# Fitting a nanobody to an AlpA family regulator

How does a binder grip a surface where acidic and basic side chains crowd around an oily patch? It has to cover the patch without burying charges or backbone groups that lack a partner. The target here is an AlpA family phage regulatory protein from Chromatiaceae. All structures and binding effects below are computed, not measured.

Target sequence: MHTPATPRRYLRERALAEHLSVHRSTLRRWVARGLMPAPIRLGLRTVVWDAEEIEHWQAARAAAPRGQPE

Starting nanobody: QVQLVESGGGSVQAGGSLRLSCVASGDTYALRSMGWFRQAPGKEREGVAALNTRDGDTYYADSVKGRFTVSLDNAKNTVYLQMNSLKPEDTALYYCAAGFGRISHRYTEEQVFYWGQGTQVTVSA

Computed backbone of the complex, before any changes:
């Protein structure tokens, strides 16, 4: 079976909160303030994050100089 | 790492126009907002305009609505600020800014992860 390019992986809110070790209310606040990638609405009640976007965002934060404001 | 390089600043008379450009290079995959801040002498840096890369929605500060237009060329990773009907109050150092989140009803520095070096815009009466 040949698959297309790497399938997109999605994370639901609970899984992402656990992955980042934060409460779900914190994720909602960060999204609302524009501090992290926003979720994707896949359906009426299905809201997910693109795992690759999260990986790139986390990598950028890990590489940021420590002690910088903000 | 992402680098942002601005260009297009200069001096014009009131009523004139300028177009600023900002080229993003490096790992731009997860960037979801690009835009412009400005800082006039003695004032705090303020968000001017931003574009959300996923849905194309834009933000403008009240002081520039109807006069400034932000746009993006995805193929060139370049964000532009078209500034029309310039006023002396628009005189400032303009910074390109990029971040990972969505911009909605306000545009503040906490939402910015990468900054450019700034390009000067001077509007004489």
């Amino acid at each position: 079976m040949h698959t297309p390019a790497t399938p997109r992986r999605y994370l639901r809110e609970r899984a992402l909160a656990e992955h980042l070790s934060v409460h779900r209310s914190t994720l909602r606040r960060w999204v609302a303030r524009g501090l992290m990638p926003a979720p994707i609405r896949l359906g009426l009640r299905t809201v997910v994050w693109d795992a690759e976007e999260i990986e790139h965002w986390q990598a950028a934060r890990a590489a940021a100089p420590r002690g910088q404001p903000e | 790492q992402v680098q942002l390089v601005e260009s297009g600043g200069g001096s014009v008379q009131a009523g004139g126009s300028l177009r600023l450009s900002c080229v993003a290079s490096g790992d731009t995959y997860a960037l979801r907002s690009m835009g412009w801040f400005r800082q006039a002498p003695g004032k705090e840096r303020e968000g001017v305009a931003a574009l959300n890369t996923r849905d194309g929605d834009t933000y403008y500060a009240d002081s520039v609505k109807g006069r400034f237009t932000v746009s993006l060329d995805n193929a060139k990773n370049t964000v532009y600020l078209q500034m029309n009907s310039l006023k002396p109050e628009d005189t400032a150092l303009y910074y390109c800014a990029a971040g990972f989140g969505r911009i909605s009803h306000r545009y503040t520095e906490e939402q910015v992860f990468y900054w450019g070096q700034g390009t000067q815009v001077t509007v004489s009466a």

Numbering runs sequentially along each chain rather than by an antibody scheme. Mutations always belong to the nanobody. Each candidate is made from the parent, the best design so far, and its mutations carry forward only if it beats that parent.

## 1. I103V, S104T and F113N

In the CDR3 loop, F113 rests against target A60, R61 and A64, while I103 and S104 have no lasting contacts. Is this candidate predicted to bind more tightly than the parent?

No, less tightly. No reliable pose emerges, so contacts cannot explain the loss.

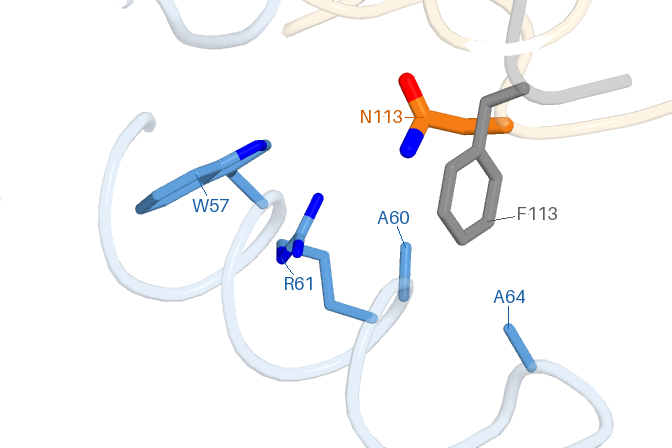
F113N beside target W57, A60, R61 and A64, with the old side chain gray, the new one orange and the target's residues blue. These views use one predicted model apiece and draw its polar contacts as dashes; some don't hold up in repeat predictions, and the text doesn't count them.

## 2. Y29H, R54Y and E110Y

Y29 in CDR1 hydrogen-bonds to target E52. R54 in CDR2 and E110 in CDR3 form salt bridges with target E53 and R33, respectively. What happens to predicted binding when all three change?

It gets much weaker, and the pose is uncertain. Removing complementary charges is a plausible cause.

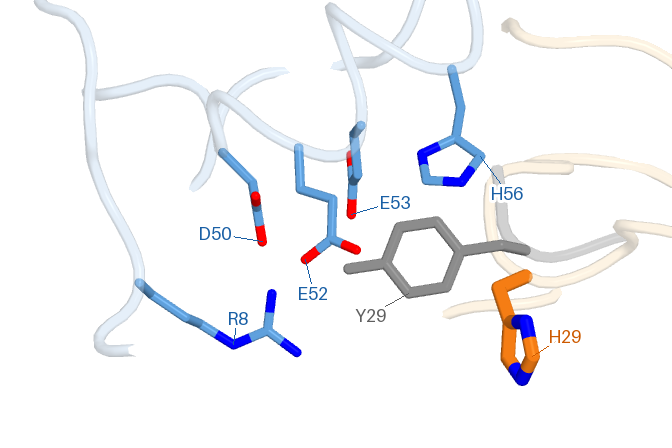
Y29H, overlaid on the parent's pose, near target E52, E53 and H56.

## 3. G101N, E110F and F113D

In CDR3, G101 brushes target G34 to M36, E110 pairs with target R33, and F113 covers target A60. Does this candidate outperform the parent in modelled binding?

No, it falls far short. Without a dependable pose, the cause stays open.

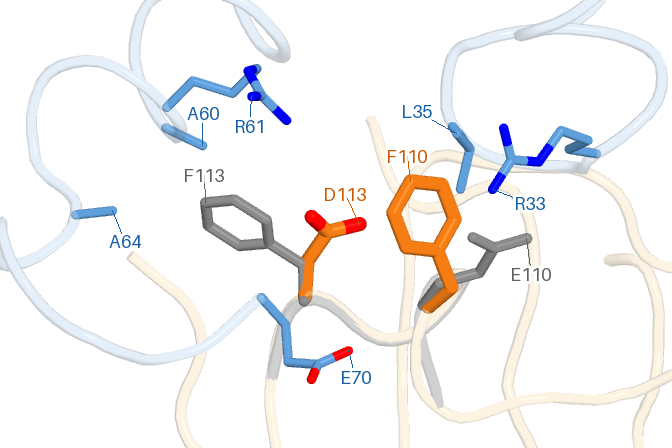
E110F and F113D, overlaid on the parent's pose, near target R33, L35, A60 and R61.

## 4. Y29S, R54S and R102Q

Y29 lies against target E52, E53 and H56. R54 adds hydrogen bonds to the backbone of target A38 and P39 to its salt bridge, and R102 in CDR3 grazes target A38. Should we expect tighter binding?

No, far looser, with no clear pose. Serine probably cannot reach the partners of tyrosine or arginine.

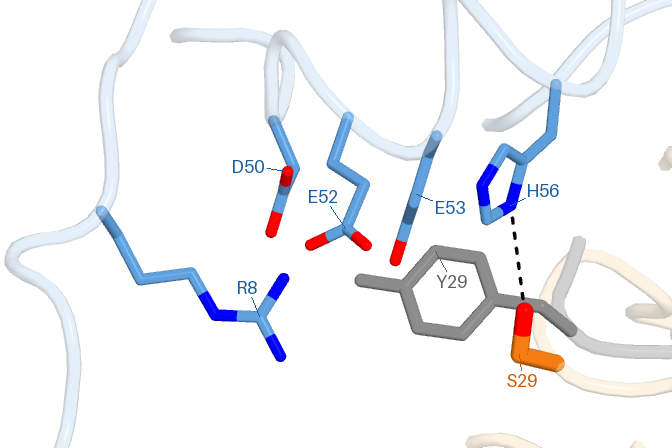
Y29S beside target E52, E53 and H56.

## 5. D27L, F100V and F113W

D27 in CDR1 skims target H56. In CDR3, F100 sits on target W57 and A60, with F113 further along that helix. How does predicted binding respond?

It weakens sharply, and the pose is unresolved. Valine may cover too little of the oily patch, though the other mutations could contribute.

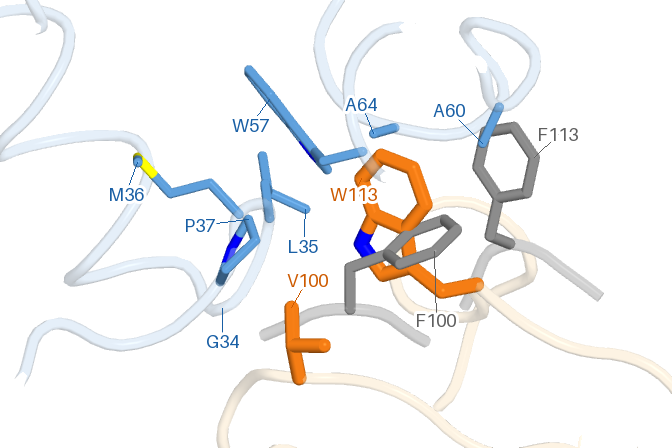
F113W and F100V near target P37, W57, A60 and A64.

## 6. S33T, E110Q and Q111N

S33 in CDR1 has no regular partner. E110 pairs with target R33, while neighbouring Q111 hydrogen-bonds to that arginine's backbone. Does this candidate beat the parent in computed binding?

Yes, and it becomes the parent. Q110 gives up the salt bridge and T33 makes no lasting contact, but N111 bonds to the backbone of both target R33 and G34. The shorter amide may suit this loop better. Elsewhere, Y29 moves its hydrogen bond from target E52 to D50.

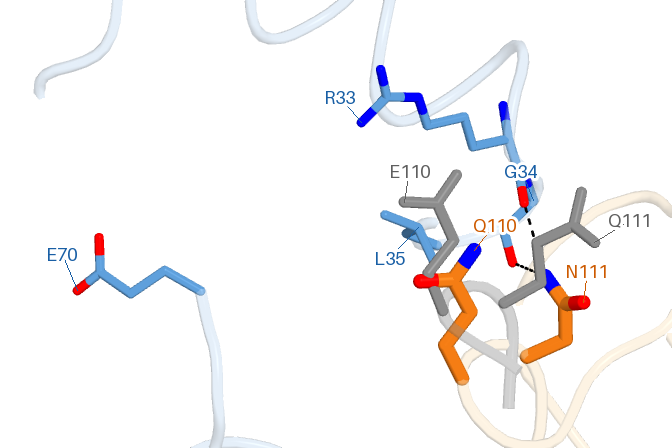
Q111N and E110Q beside target R33, G34 and L35.

## 7. G101D, R106V and F113L

In CDR3, G101 skims the target loop around M36, R106 sits near the like-charged target R33, and F113 now leans on target W57 and R61. Is tighter binding predicted?

No, much looser, and no trustworthy pose appears. Any relief of charge repulsion seems outweighed, perhaps because position 101 has little room for a side chain.

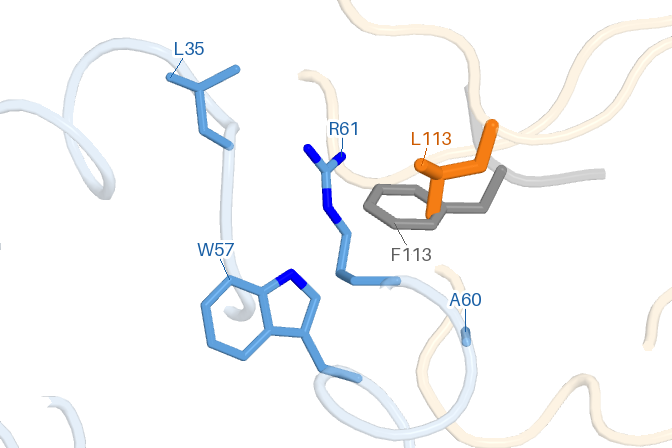
F113L near target L35, W57, A60 and R61.

## 8. A30G, R54G and F100W

A30 in CDR1 touches target E53 and H56, R54 pairs with target E53, and F100 nestles among target P37, H56, W57 and A60. What becomes of modelled binding?

It drops steeply, leaving the pose uncertain. The missing arginine and the larger ring are both suspects.

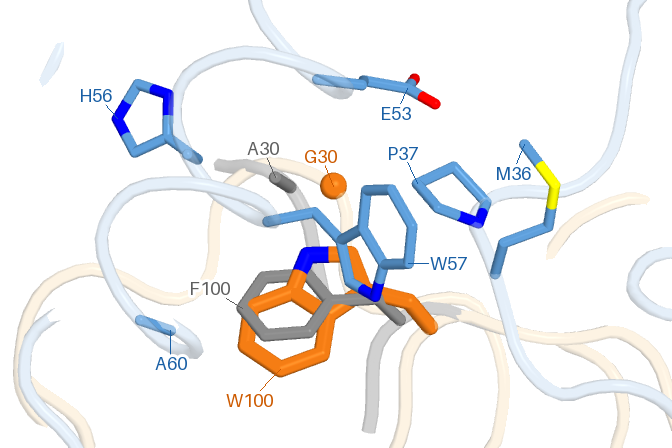
F100W and A30G near target P37, E53, H56 and W57.

## 9. D27N and F113D

D27 hydrogen-bonds to target H56, and F113 covers target W57 and R61. Is this candidate expected to outperform the parent?

No, it underperforms badly. D113 gains a salt bridge with target R61, but N27 only grazes target H56. The new charge pair may not repay the lost hydrogen bond and the cost of putting an acid beside an oily surface.

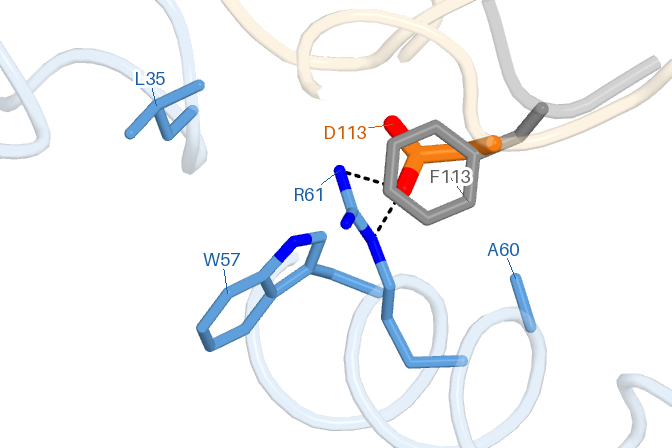
F113D beside target W57, A60 and R61.

## 10. Y29P, F100V and R102G

Y29 hydrogen-bonds to target R8 and D50, F100 lies against target P37 and W57, and R102 brushes target A38. Does the candidate bind more tightly in the prediction?

No, far less tightly, with no settled pose. Losing both aromatic rings probably removes much of the packing.

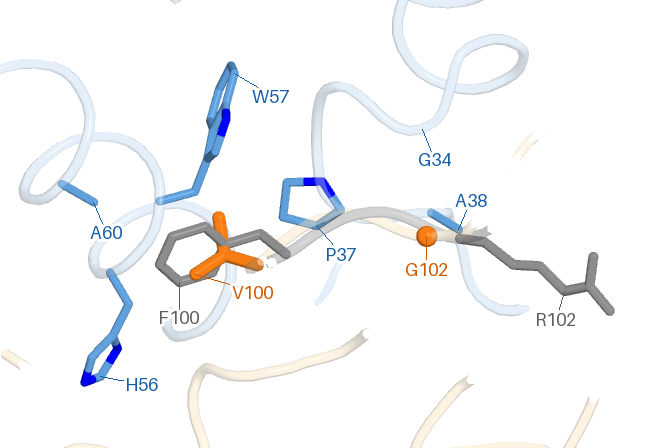
F100V and R102G, overlaid on the parent's pose, near target P37, A38 and W57.

## 11. A30G and N52D

A30 rests on target E53 and H56, whereas N52 in CDR2 has no steady partner. What happens to predicted binding?

It improves, giving a new parent. G30 only skims target E53, and D52 makes no lasting contact. Y29 gains packing against target E53, and Y114 against target A60, although the nanobody's R32 loses its salt bridge to target E53. Removing a methyl group may let CDR1 settle differently, but either mutation could be responsible.

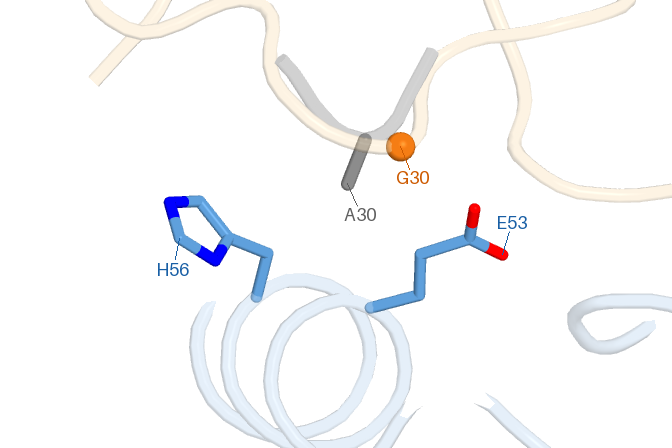
A30G beside target E53 and H56.

## 12. F100W, T108Q and Q110S

Within CDR3, F100 meets target P37, H56, W57 and A60, T108 has no regular contact, and Q110 grazes target L35 and P69. Does this candidate outperform the parent in modelled binding?

No, it does far worse. W100 keeps those partners and adds target M36, while Q108 and S110 touch little. However, N111 loses its bond to target G34, and F113 lifts off target L35 and W57. The bigger ring may displace its neighbours.

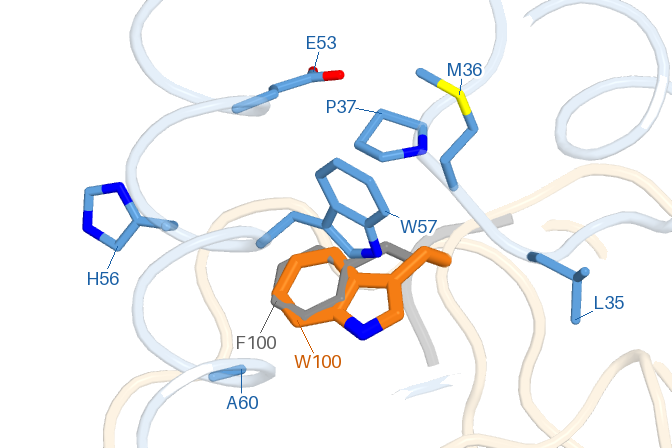
F100W among target M36, P37, H56, W57 and A60.

## 13. R106Y, N111L and F113I

R106 now has no steady partner, N111 bonds to the backbone of target R33 and G34, and F113 covers target L35, W57, A60 and R61. Should we expect a tighter complex?

No, a much looser one. Y106 stays unengaged, I113 keeps only target A60 and R61, and L111 merely brushes the target. Leucine's side chain cannot hydrogen-bond, which likely contributes.

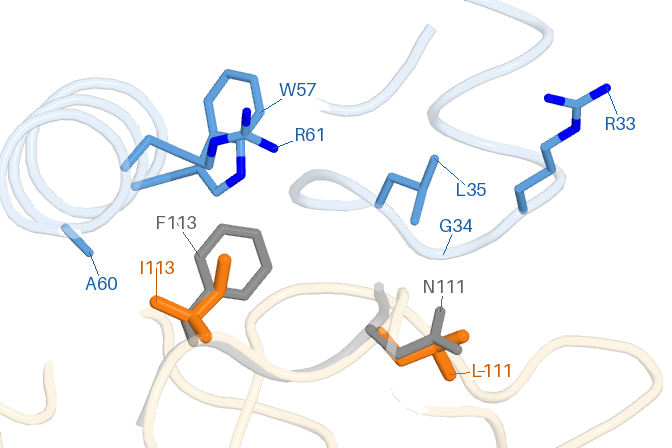
F113I and N111L near target R33, G34, W57 and R61.

## 14. R102N, S104T and F113N

R102 leans on target A38, S104 skims target A32 and R33, and F113 spreads over the patch around target W57. How does computed binding change?

It improves, and this candidate becomes the parent. N102 and N113 touch only lightly, but T104 settles against target R33. The target's N-terminus also joins in, with its P4 against the nanobody's Y29 and its M1 against the nanobody's M34 and framework N77.

S104T and F113N also appear in candidate 1, which loses, so their value seems to depend on the surrounding sequence.

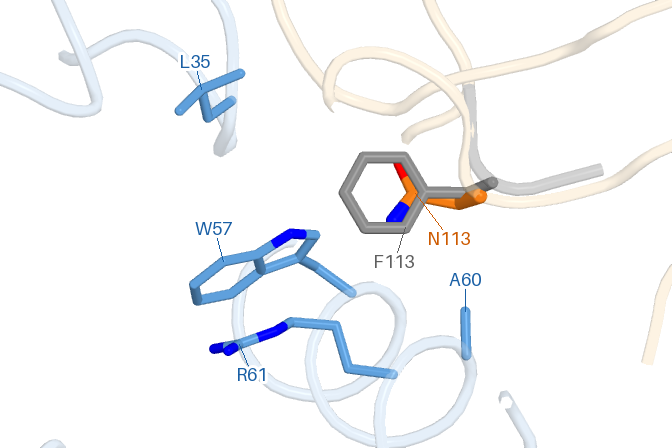
F113N beside target L35, W57, A60 and R61.

## 15. L31I, H105K and R106S

L31 in CDR1 just reaches target M1, while H105 and R106 in CDR3 lack lasting contacts. Is this candidate predicted to outperform the parent?

No, they perform about alike, so the parent stays. I31 still grazes target M1, and K105 and S106 remain unengaged, suggesting that these side chains contribute little.

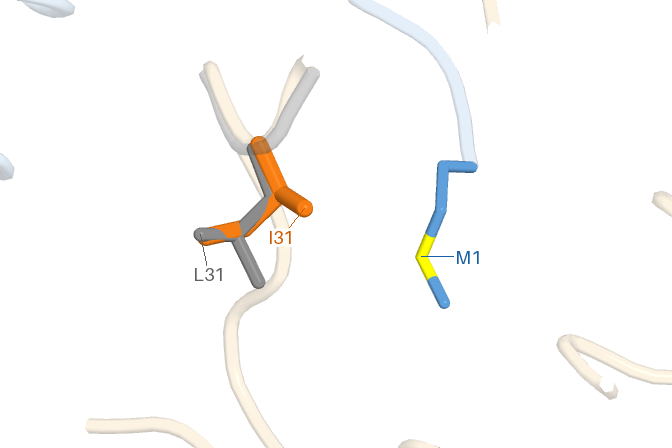
L31I beside target M1.

## 16. T28Y and Y29N

In CDR1, T28 rests on target M1. Y29 lies across target P4, D50, E52, E53 and H56, hydrogen-bonding to the aspartate. Is tighter binding predicted?

No, far looser. Y28 finds no steady partner, N29 only skims target H56, and the grip on target M1 is lost. A tyrosine next door apparently cannot substitute for Y29.

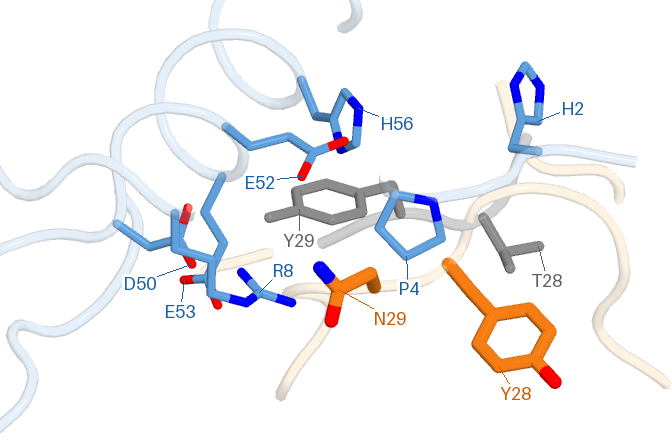
Y29N and T28Y near target P4, D50, E52 and H56.

## 17. Y29Q and N113D

Y29 spans the acidic patch around target D50, while N113 lightly touches target W57, A60 and R61. What happens to modelled binding?

It gets much weaker. D113 pairs with target R61, but the pose shifts, Q29 scarcely reaches target H56, and contacts with target M1 are lost. The salt bridge probably cannot make up for the missing ring.

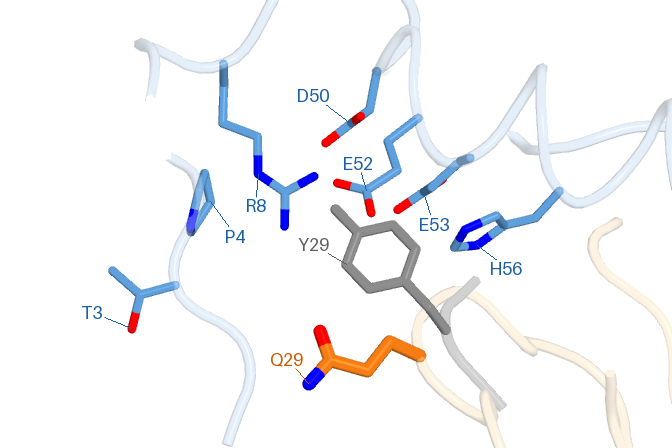
Y29Q near target P4, D50, E53 and H56.

## What this target wants from a binder

The best design is candidate 14, predicted to bind far better than the start. It carries A30G, S33T, N52D, R102N, S104T, E110Q, Q111N and F113N.

Final nanobody: QVQLVESGGGSVQAGGSLRLSCVASGDTYGLRTMGWFRQAPGKEREGVAALDTRDGDTYYADSVKGRFTVSLDNAKNTVYLQMNSLKPEDTALYYCAAGFGNITHRYTEQNVNYWGQGTQVTVSA

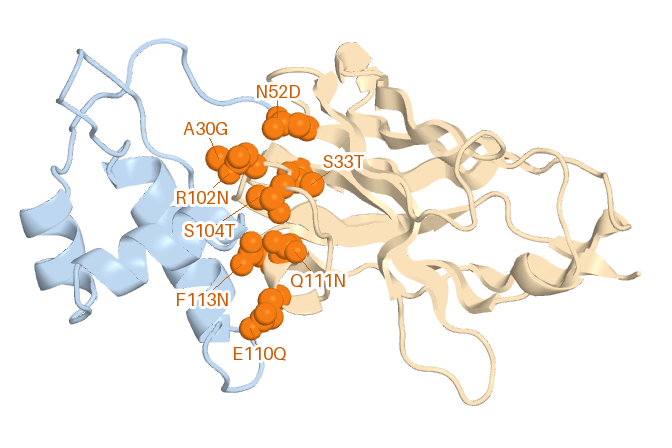
The final complex, with the target pale blue, the nanobody pale orange and side chains that differ from the start as orange spheres.

The predictions favor two aromatic anchors on the nanobody: Y29, whose ring and hydroxyl suit the acidic patch around target D50, and F100, which fits among target P37, H56 and W57. They also favor well-placed polar partners, with R54 opposite target E53, D27 at target H56, and the short amide of N111 at the backbone of target R33 and G34. Small or neutral polar residues at positions 30, 102, 104, 110 and 113 accompany the gains, though no mutation is tested alone.

The same predictions argue against replacing Y29 or R54, shrinking or enlarging F100, adding a side chain at G101, or making position 111 oily. Position 113 can lose its ring in the right setting, but every candidate with aspartate there fares far worse, even when it forms a salt bridge with target R61.